A binder to the ribosomal silencing factor RsfS of Erysipelothrix sp. faced a mixed surface, where aromatic and aliphatic side chains lay among acidic and basic ones. The chemical problem was to cover the oily groups without depriving their charged neighbors of water or a partner. All structures and effects described here came from calculation, and none was measured.

Target sequence: MNNLILEKTIKVLQDKLAKEINIIDFQKENPFTDYFVICETGSQRQIDAVLSGFNELRKKEEIEIRDIDGKASSGWVAIDLYDVVVHVFDKETRNHYEIDKLFYKYPQKMVKEDVSDLS

Starting minibinder: MSPRERLEALARSIREQGSARKKDVLGTFAEFLLENPEDPRFDERIQLLNEALAAQRDGDYARVAELAEETLQ

This is the structural model for those sequences.
Amino acid sequence: MNNLILEKTIKVLQDKLAKEINIIDFQKENPFTDYFVICETGSQRQIDAVLSGFNELRKKEEIEIRDIDGKASSGWVAIDLYDVVVHVFDKETRNHYEIDKLFYKYPQKMVKEDVSDLS
Amino acid sequence: MSPRERLEALARSIREQGSARKKDVLGTFAEFLLENPEDPRFDERIQLLNEALAAQRDGDYARVAELAEETLQ
């Protein structure tokens, strides 16, 4: 697993309370990217919070963002980090497109939320 | 509009305007492919989609339109 960009991506998503974070591993067979990271938020405002998190990551670390496509108001934003593309949806839009199902033949891993005693 | 009609419209729009949003390419292909996931061409069409996303990243929108049209066949 290519972990540095992916690890930082997951941390940003978890810090911004994104849910149902799923990693699709294209096993270097996809000419476009190595991974999709697909997640959902409870609101379009939370999509904006996620976008802010990736902009902070770009500013404060050596992580390049190739492109950000879409707006929080549309319920779907794609953040292109070259080897990883992050798709942030509201719940309704995620259920409509079912991108996870589209790539069912590739290995996929849901990131477990830490529901430890800290709450 | 049906998923097929939307993919046809996407290809036409790309040829007329020279570009498309990344999520529009992925989303329109996804709707079309998932309408019939048991279609014998499903896996081939997934490969066409992957190629279209790569072409779009390279700015080769003529190629994206070709791949959408091939997917429709």

The binder met the target through its second helix, which carried positions 22 to 34, and its third, which carried positions 42 to 57. Each mutant was built on the best design so far and compared with it.

With p.Gly27Met + p.Phe42Ile, predicted affinity fell sharply. Methionine reached the target's Trp76, Phe89 and Tyr97, where glycine had made little contact, but isoleucine only grazed target Tyr104, against which phenylalanine had rested. Neighbors on the second helix also lost packing, suggesting that the added bulk did not fit freely.

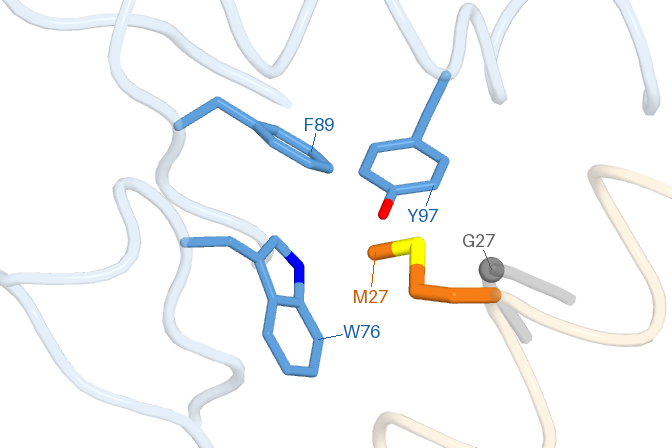
The p.Gly27Met replacement near target Trp76, Phe89 and Tyr97, with the old side chain gray, the new one orange and target residues blue. Here and below, any dashes link polar atoms that lie close in one sampled model; the discussion ignores those that don't recur across predictions.

The mutant p.Phe42His + p.Asp43Gln + p.Arg57Tyr was predicted to bind more weakly. Histidine lost hold of target Tyr104, and glutamine traded a salt bridge with target Lys105 for a hydrogen bond to Tyr104. Tyrosine still lay against the target's Phe32 and Arg66 but lacked arginine's hydrogen bonds and its salt bridge to target Asp80.

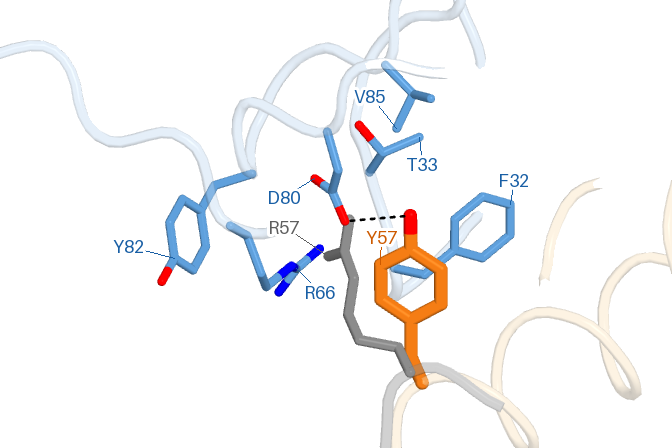
The p.Arg57Tyr replacement near target Phe32, Arg66, Asp80 and Tyr82.

The calculation strongly disfavored p.Leu34Glu + p.Ala54Trp. Leucine had packed against the target's Glu98, Lys101 and Leu102; glutamate lost the lysine contact and brought a negative charge close to Glu98, a likely source of repulsion. Tryptophan, despite its size, found only alanine's old partners, target Pro31 and Phe32.

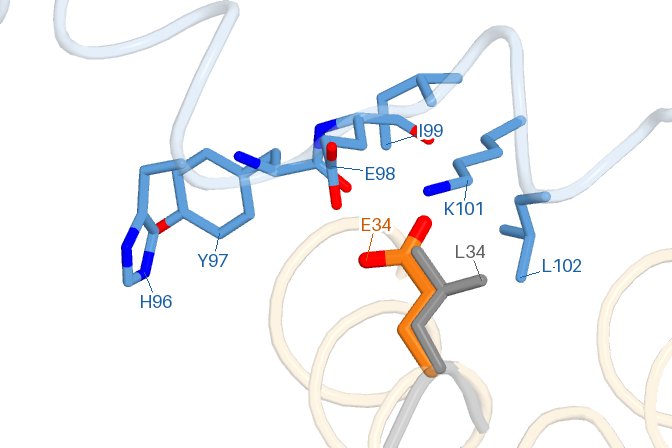
The p.Leu34Glu replacement near target Glu98, Lys101 and Leu102.

Predicted binding was weaker for p.Leu33Glu + p.Leu34Gln. Glutamate still touched target Leu102, while glutamine gave up leucine's packing for a hydrogen bond to the backbone of target Glu98. Polar groups were probably poor cover for this hydrocarbon surface.

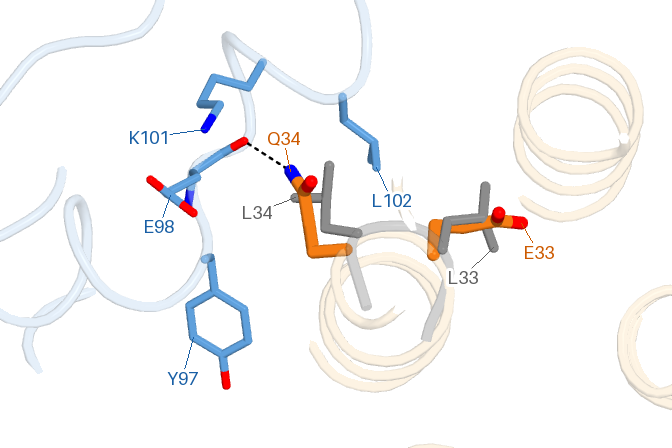
The p.Leu33Glu and p.Leu34Gln replacements near target Glu98, Lys101 and Leu102.

By the score, p.Lys23Arg + p.Gly27Thr was inferior. Arginine kept lysine's contacts and added a salt bridge to target Asp69 and hydrogen bonds to target Ser74 and Trp76. Threonine packed against the target's Trp76 and Tyr97. Those gains may have been offset nearby, where binder Lys22 lost polar contacts and binder Leu26 left target Phe36.

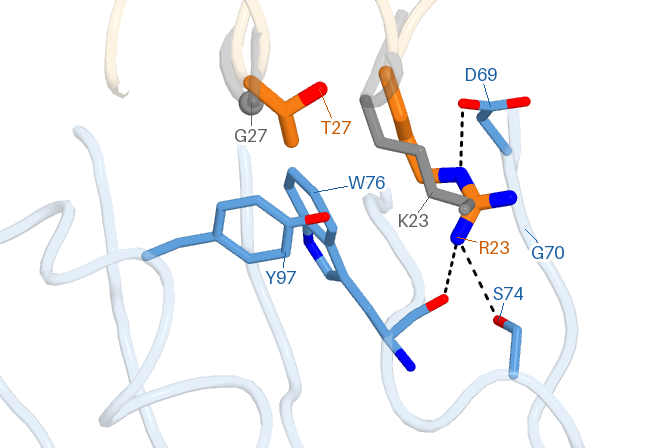
The p.Lys23Arg and p.Gly27Thr replacements near target Asp69, Ser74, Trp76 and Tyr97.

The third-helix pair p.Ile46Trp + p.Leu53Phe lowered predicted affinity greatly. Tryptophan retained isoleucine's partners, target Leu102 and Phe103, and added target Tyr106 and a hydrogen bond to the Leu102 backbone. Phenylalanine remained on target Phe32. However, binder residues 26, 50 and 54 each lost packing, as though the larger rings had unseated the helices.

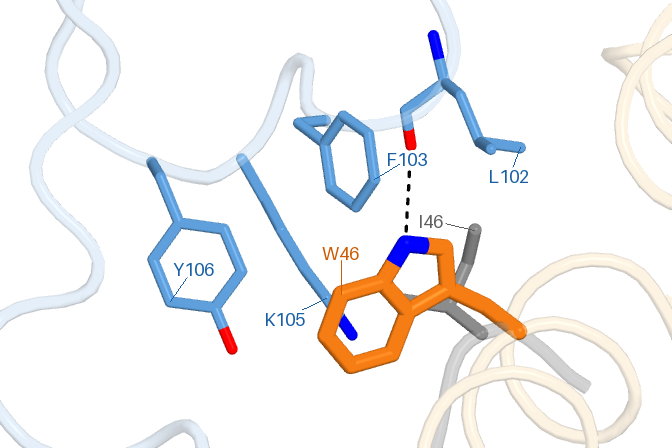
The p.Ile46Trp replacement near target Leu102, Phe103 and Tyr106.

The combination p.Lys23Ser + p.Leu26Met + p.Ala30Phe was disfavored by the calculation. Serine kept a backbone hydrogen bond to target Asp69 but lost lysine's packing on target Gly70 and Trp76. Methionine stayed on Trp76 while exchanging the target's Phe36 and Ile99 for His87. Phenylalanine extended alanine's contact with target Leu102 to Trp76, Tyr97 and Ile99, apparently without making up the difference.

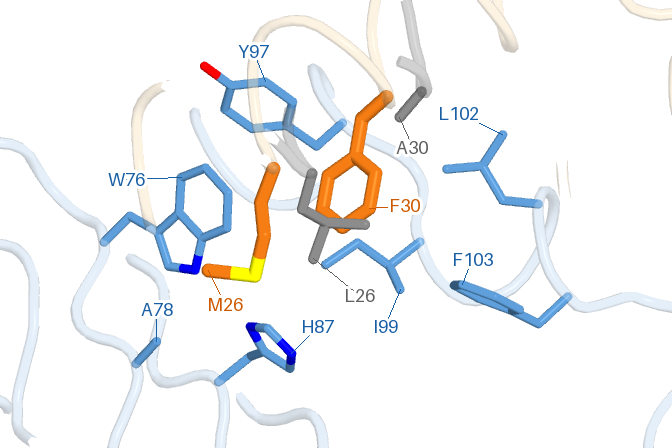
The p.Leu26Met and p.Ala30Phe replacements near target Trp76, His87, Tyr97, Ile99 and Leu102.

For p.Leu34Ile + p.Ile46Ser + p.Leu53Val, predicted binding was much weaker. Isoleucine at 34 missed target Lys101, and the shorter valine still met target Phe32. Serine formed a hydrogen bond to the backbone of target Leu102 but no longer covered Leu102 or Phe103, plausibly a costly loss of hydrophobic burial.

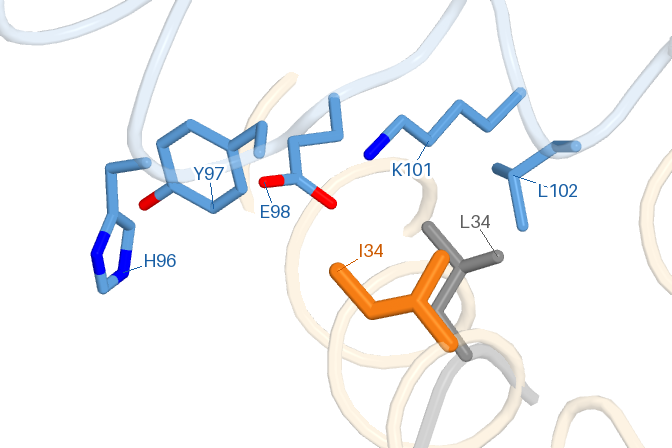
The p.Leu34Ile replacement near target Glu98, Lys101 and Leu102.

Predicted affinity fell with p.Asn50Arg + p.Leu53Ala. Asparagine had rested on the target's Asn30 and Pro31; arginine left Pro31 and formed hydrogen bonds to target Tyr106 and the Glu29 backbone. Alanine offered target Phe32 less surface than leucine had, and binder Ala54 lost that ring too. Thinner cover of Phe32 may have outweighed the new bonds.

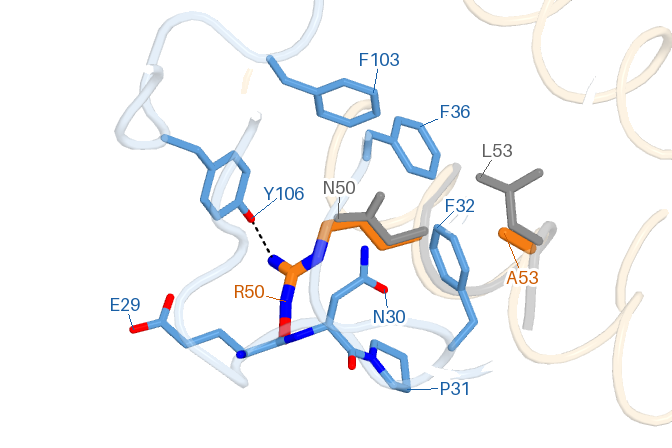
The p.Asn50Arg and p.Leu53Ala replacements near target Glu29, Asn30, Pro31, Phe32 and Tyr106.

The mutant p.Leu26Arg + p.Leu53Asp + p.Arg57Leu was far inferior by the score. The calculation could not place it reliably on the target, so its contacts were unknown. Charges replaced two leucines that had covered the target's Phe32, Phe36, Trp76 and Ile99, and arginine's polar groups were removed; any of these changes could have contributed.

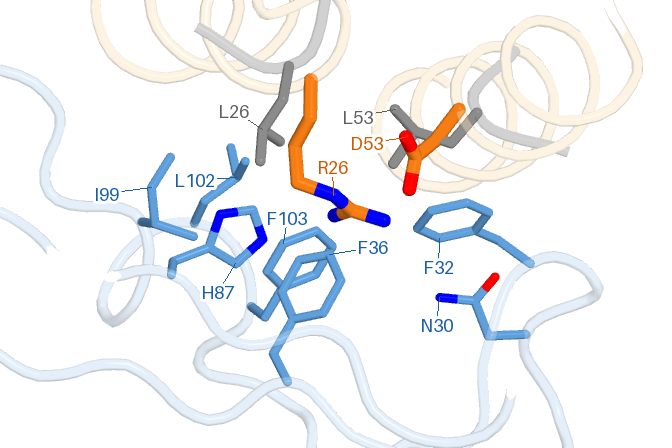
The p.Leu26Arg and p.Leu53Asp replacements, laid onto the earlier design's pose, near target Phe32, Phe36 and Ile99.

Combining p.Ala30Gly + p.Leu33Tyr + p.Leu34Ala produced a large fall in predicted affinity. All three original residues had packed on target Leu102. Tyrosine still did, but glycine scarcely reached it and alanine had no lasting target contact. Besides removing packing surface, glycine may have loosened the helix.

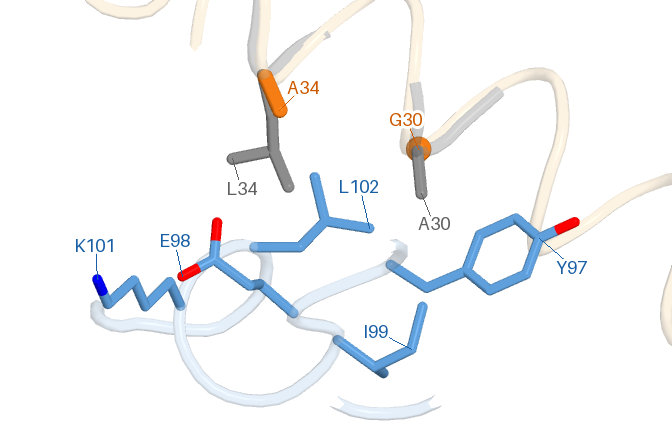
The p.Ala30Gly and p.Leu34Ala replacements near target Glu98, Lys101 and Leu102.

With p.Leu48Met + p.Asn50Phe, predicted affinity rose. Position 48 made no lasting target contact as either residue. Phenylalanine kept asparagine's partners, target Asn30 and Pro31, and also reached the target's Phe26, Phe103 and Tyr106. Filling this aromatic cluster was the likelier source of the gain, although the replacements were not tested apart. Both were carried forward in the best design so far.

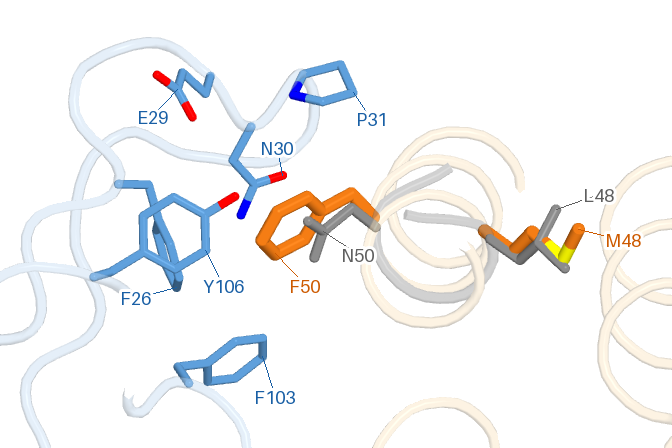
The p.Leu48Met and p.Asn50Phe replacements near target Phe26, Asn30, Pro31, Phe103 and Tyr106.

The mutant p.Leu26Lys + p.Glu31Lys + p.Gln47Asp was predicted to bind much more weakly. Lysine at 26 abandoned the target's Phe36 and Ile99 and formed a salt bridge with Asp69. Lysine at 31 bonded to the backbone of target His96, and aspartate lost glutamine's hydrogen bond to target Tyr106. The binder also shifted on the target, perhaps because a hydrophobic anchor had gone.

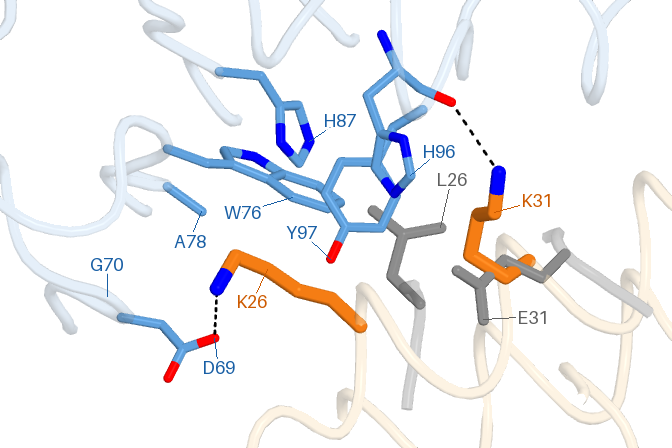
The p.Leu26Lys and p.Glu31Lys replacements near target Asp69, Trp76, His96 and Tyr97.

Predicted binding weakened greatly with p.Leu33Phe + p.Phe42Ile. Phenylalanine at 33 merely kept leucine's contact with target Leu102. Isoleucine lost Leu102 and hardly met target Tyr104, suggesting that it lacked the reach of the original ring. Farther away, binder Lys23 lost hydrogen bonds to the target's Ser74 and Trp76.

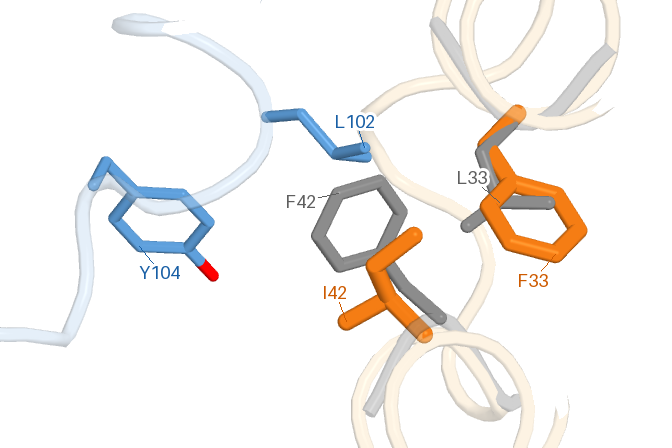
The p.Leu33Phe and p.Phe42Ile replacements near target Leu102 and Tyr104.

The pair p.Phe42Met + p.Phe50Ala was heavily disfavored by the calculation. Methionine, like isoleucine, only brushed target Tyr104. Alanine touched the target's Pro31 and Phe32 but left Phe26, Phe103 and Tyr106 without their partner ring. Both losses were consistent with a need for broad hydrophobic side chains on the third helix.

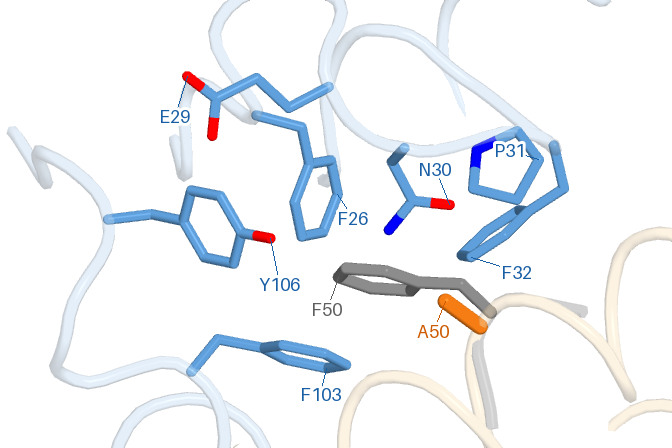
The p.Phe50Ala replacement near target Phe26, Pro31, Phe32, Phe103 and Tyr106.

For p.Lys22His + p.Ala30Arg, predicted affinity fell. Histidine kept lysine's contacts with the target's Phe32 and Asp69 but lost salt bridges to Asp67 and Asp80. Arginine packed on the target's Tyr97, Ile99 and Leu102, which alanine had only skimmed, and bonded to the Tyr97 backbone. Binder Glu31 and Leu34 lost contacts, so crowding was one possible cause.

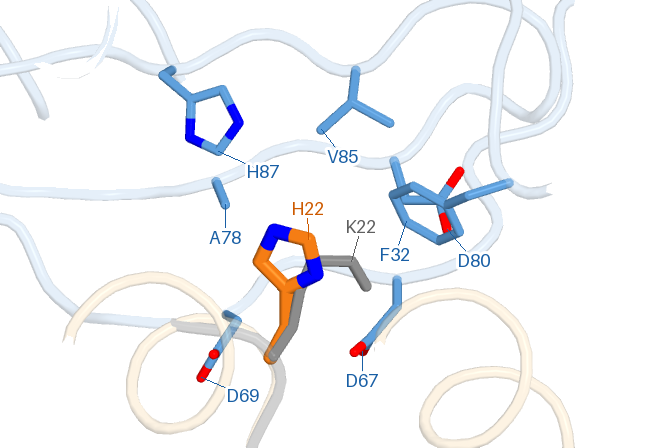
The p.Lys22His replacement near target Phe32, Asp67, Asp69 and Asp80.

The score placed p.Lys23Ala + p.Ala54Tyr + p.Arg57Ser far below the best design so far. Alanine lost lysine's hydrogen bonds to the target's Ser74 and Trp76. Tyrosine met target Phe36 in place of Pro31 and Phe32, while serine retained only packing on target Arg66. Target Phe32 thus lost several partners, which probably compounded the polar losses.

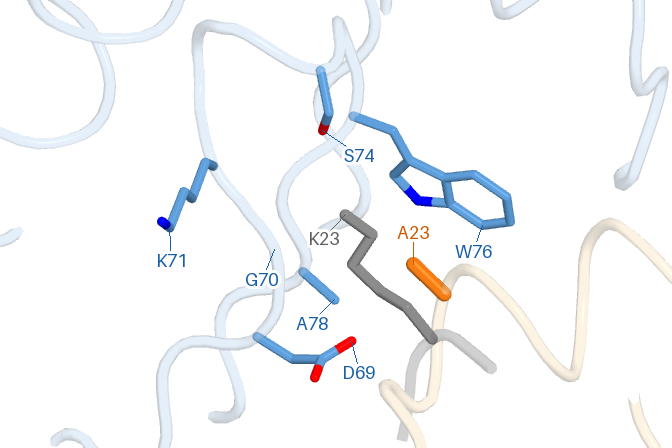
The p.Lys23Ala replacement near target Asp69, Gly70, Ser74 and Trp76.

A steep drop in predicted affinity followed p.Gly27Val + p.Glu31Tyr + p.Phe50Ser. Valine packed on the target's Trp76 and Tyr97, and tyrosine preserved glutamate's hydrogen bond to target His96. Serine bonded to target Asn30 and touched Pro31 but, like alanine, vacated the aromatic cluster, a plausible contributor to the drop.

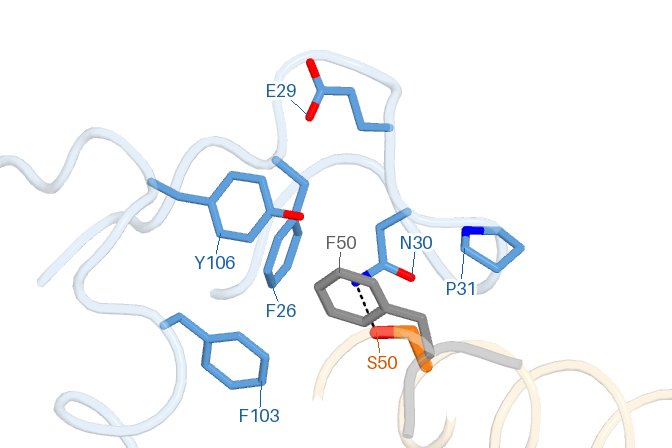
The p.Phe50Ser replacement near target Phe26, Asn30, Pro31, Phe103 and Tyr106.

The mutant p.Lys22Leu + p.Pro37Arg + p.Gln56Arg was predicted to bind more tightly. Leucine kept the packing on the target's Phe32 and Asp69 and the backbone hydrogen bond to Asp69, while giving up lysine's salt bridges. Arginine at 56, where glutamine had made no lasting contact, took over the bridge to target Asp67. In the loop between the helices, arginine at 37 reached target Lys101, which proline had not, despite their like charges. Histidine at 22 had lost the same bridges without another residue taking one over, so this division of labor may have helped, though no replacement was isolated. All three were kept.

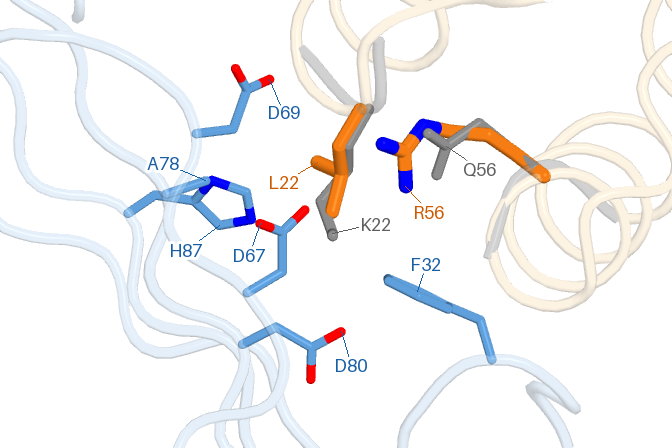
The p.Lys22Leu and p.Gln56Arg replacements near target Phe32, Asp67, Asp69 and Asp80.

The best design overall was therefore p.Lys22Leu + p.Pro37Arg + p.Leu48Met + p.Asn50Phe + p.Gln56Arg. It had a confidently modelled interface and much stronger predicted binding than the starting design.

Final sequence: MSPRERLEALARSIREQGSARLKDVLGTFAEFLLENREDPRFDERIQMLFEALAARRDGDYARVAELAEETLQ

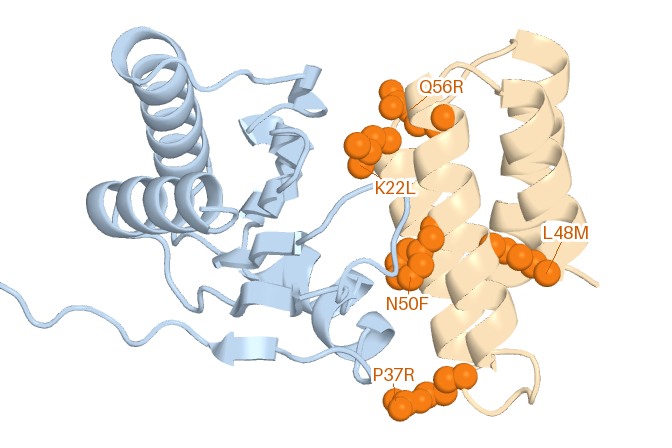
The final complex, with the target pale blue, the binder pale orange and the side chains that differ from the start as orange spheres.

The predictions favored a binder that covered the target's hydrophobic patches with well-fitted side chains. The best-supported choice was phenylalanine at binder position 50, among target Phe26, Phe103 and Tyr106. Binder Phe42 suited target Tyr104; binder Leu33, Leu34 and Ile46 covered target Leu102; binder Leu26 lay on target Phe36, Trp76 and Ile99; and binder Leu22, Leu53 and Ala54 surrounded target Phe32. Around them, the favored design used long basic side chains, with binder Lys23 near target Ser74 and Trp76, binder Arg56 paired with target Asp67, and binder Arg57 bonded to the target backbone at Phe32.

The calculation disfavored mutants with extra bulk at binder positions 27, 30 or 54, polar or charged residues at 26, 34 or 53, a much larger or smaller residue at 46, or loss of the phenylalanine at 42 or 50. Because replacements always came in groups, these preferences remained inferences, but new hydrogen bonds repeatedly failed to rescue predicted affinity when hydrophobic packing was lost.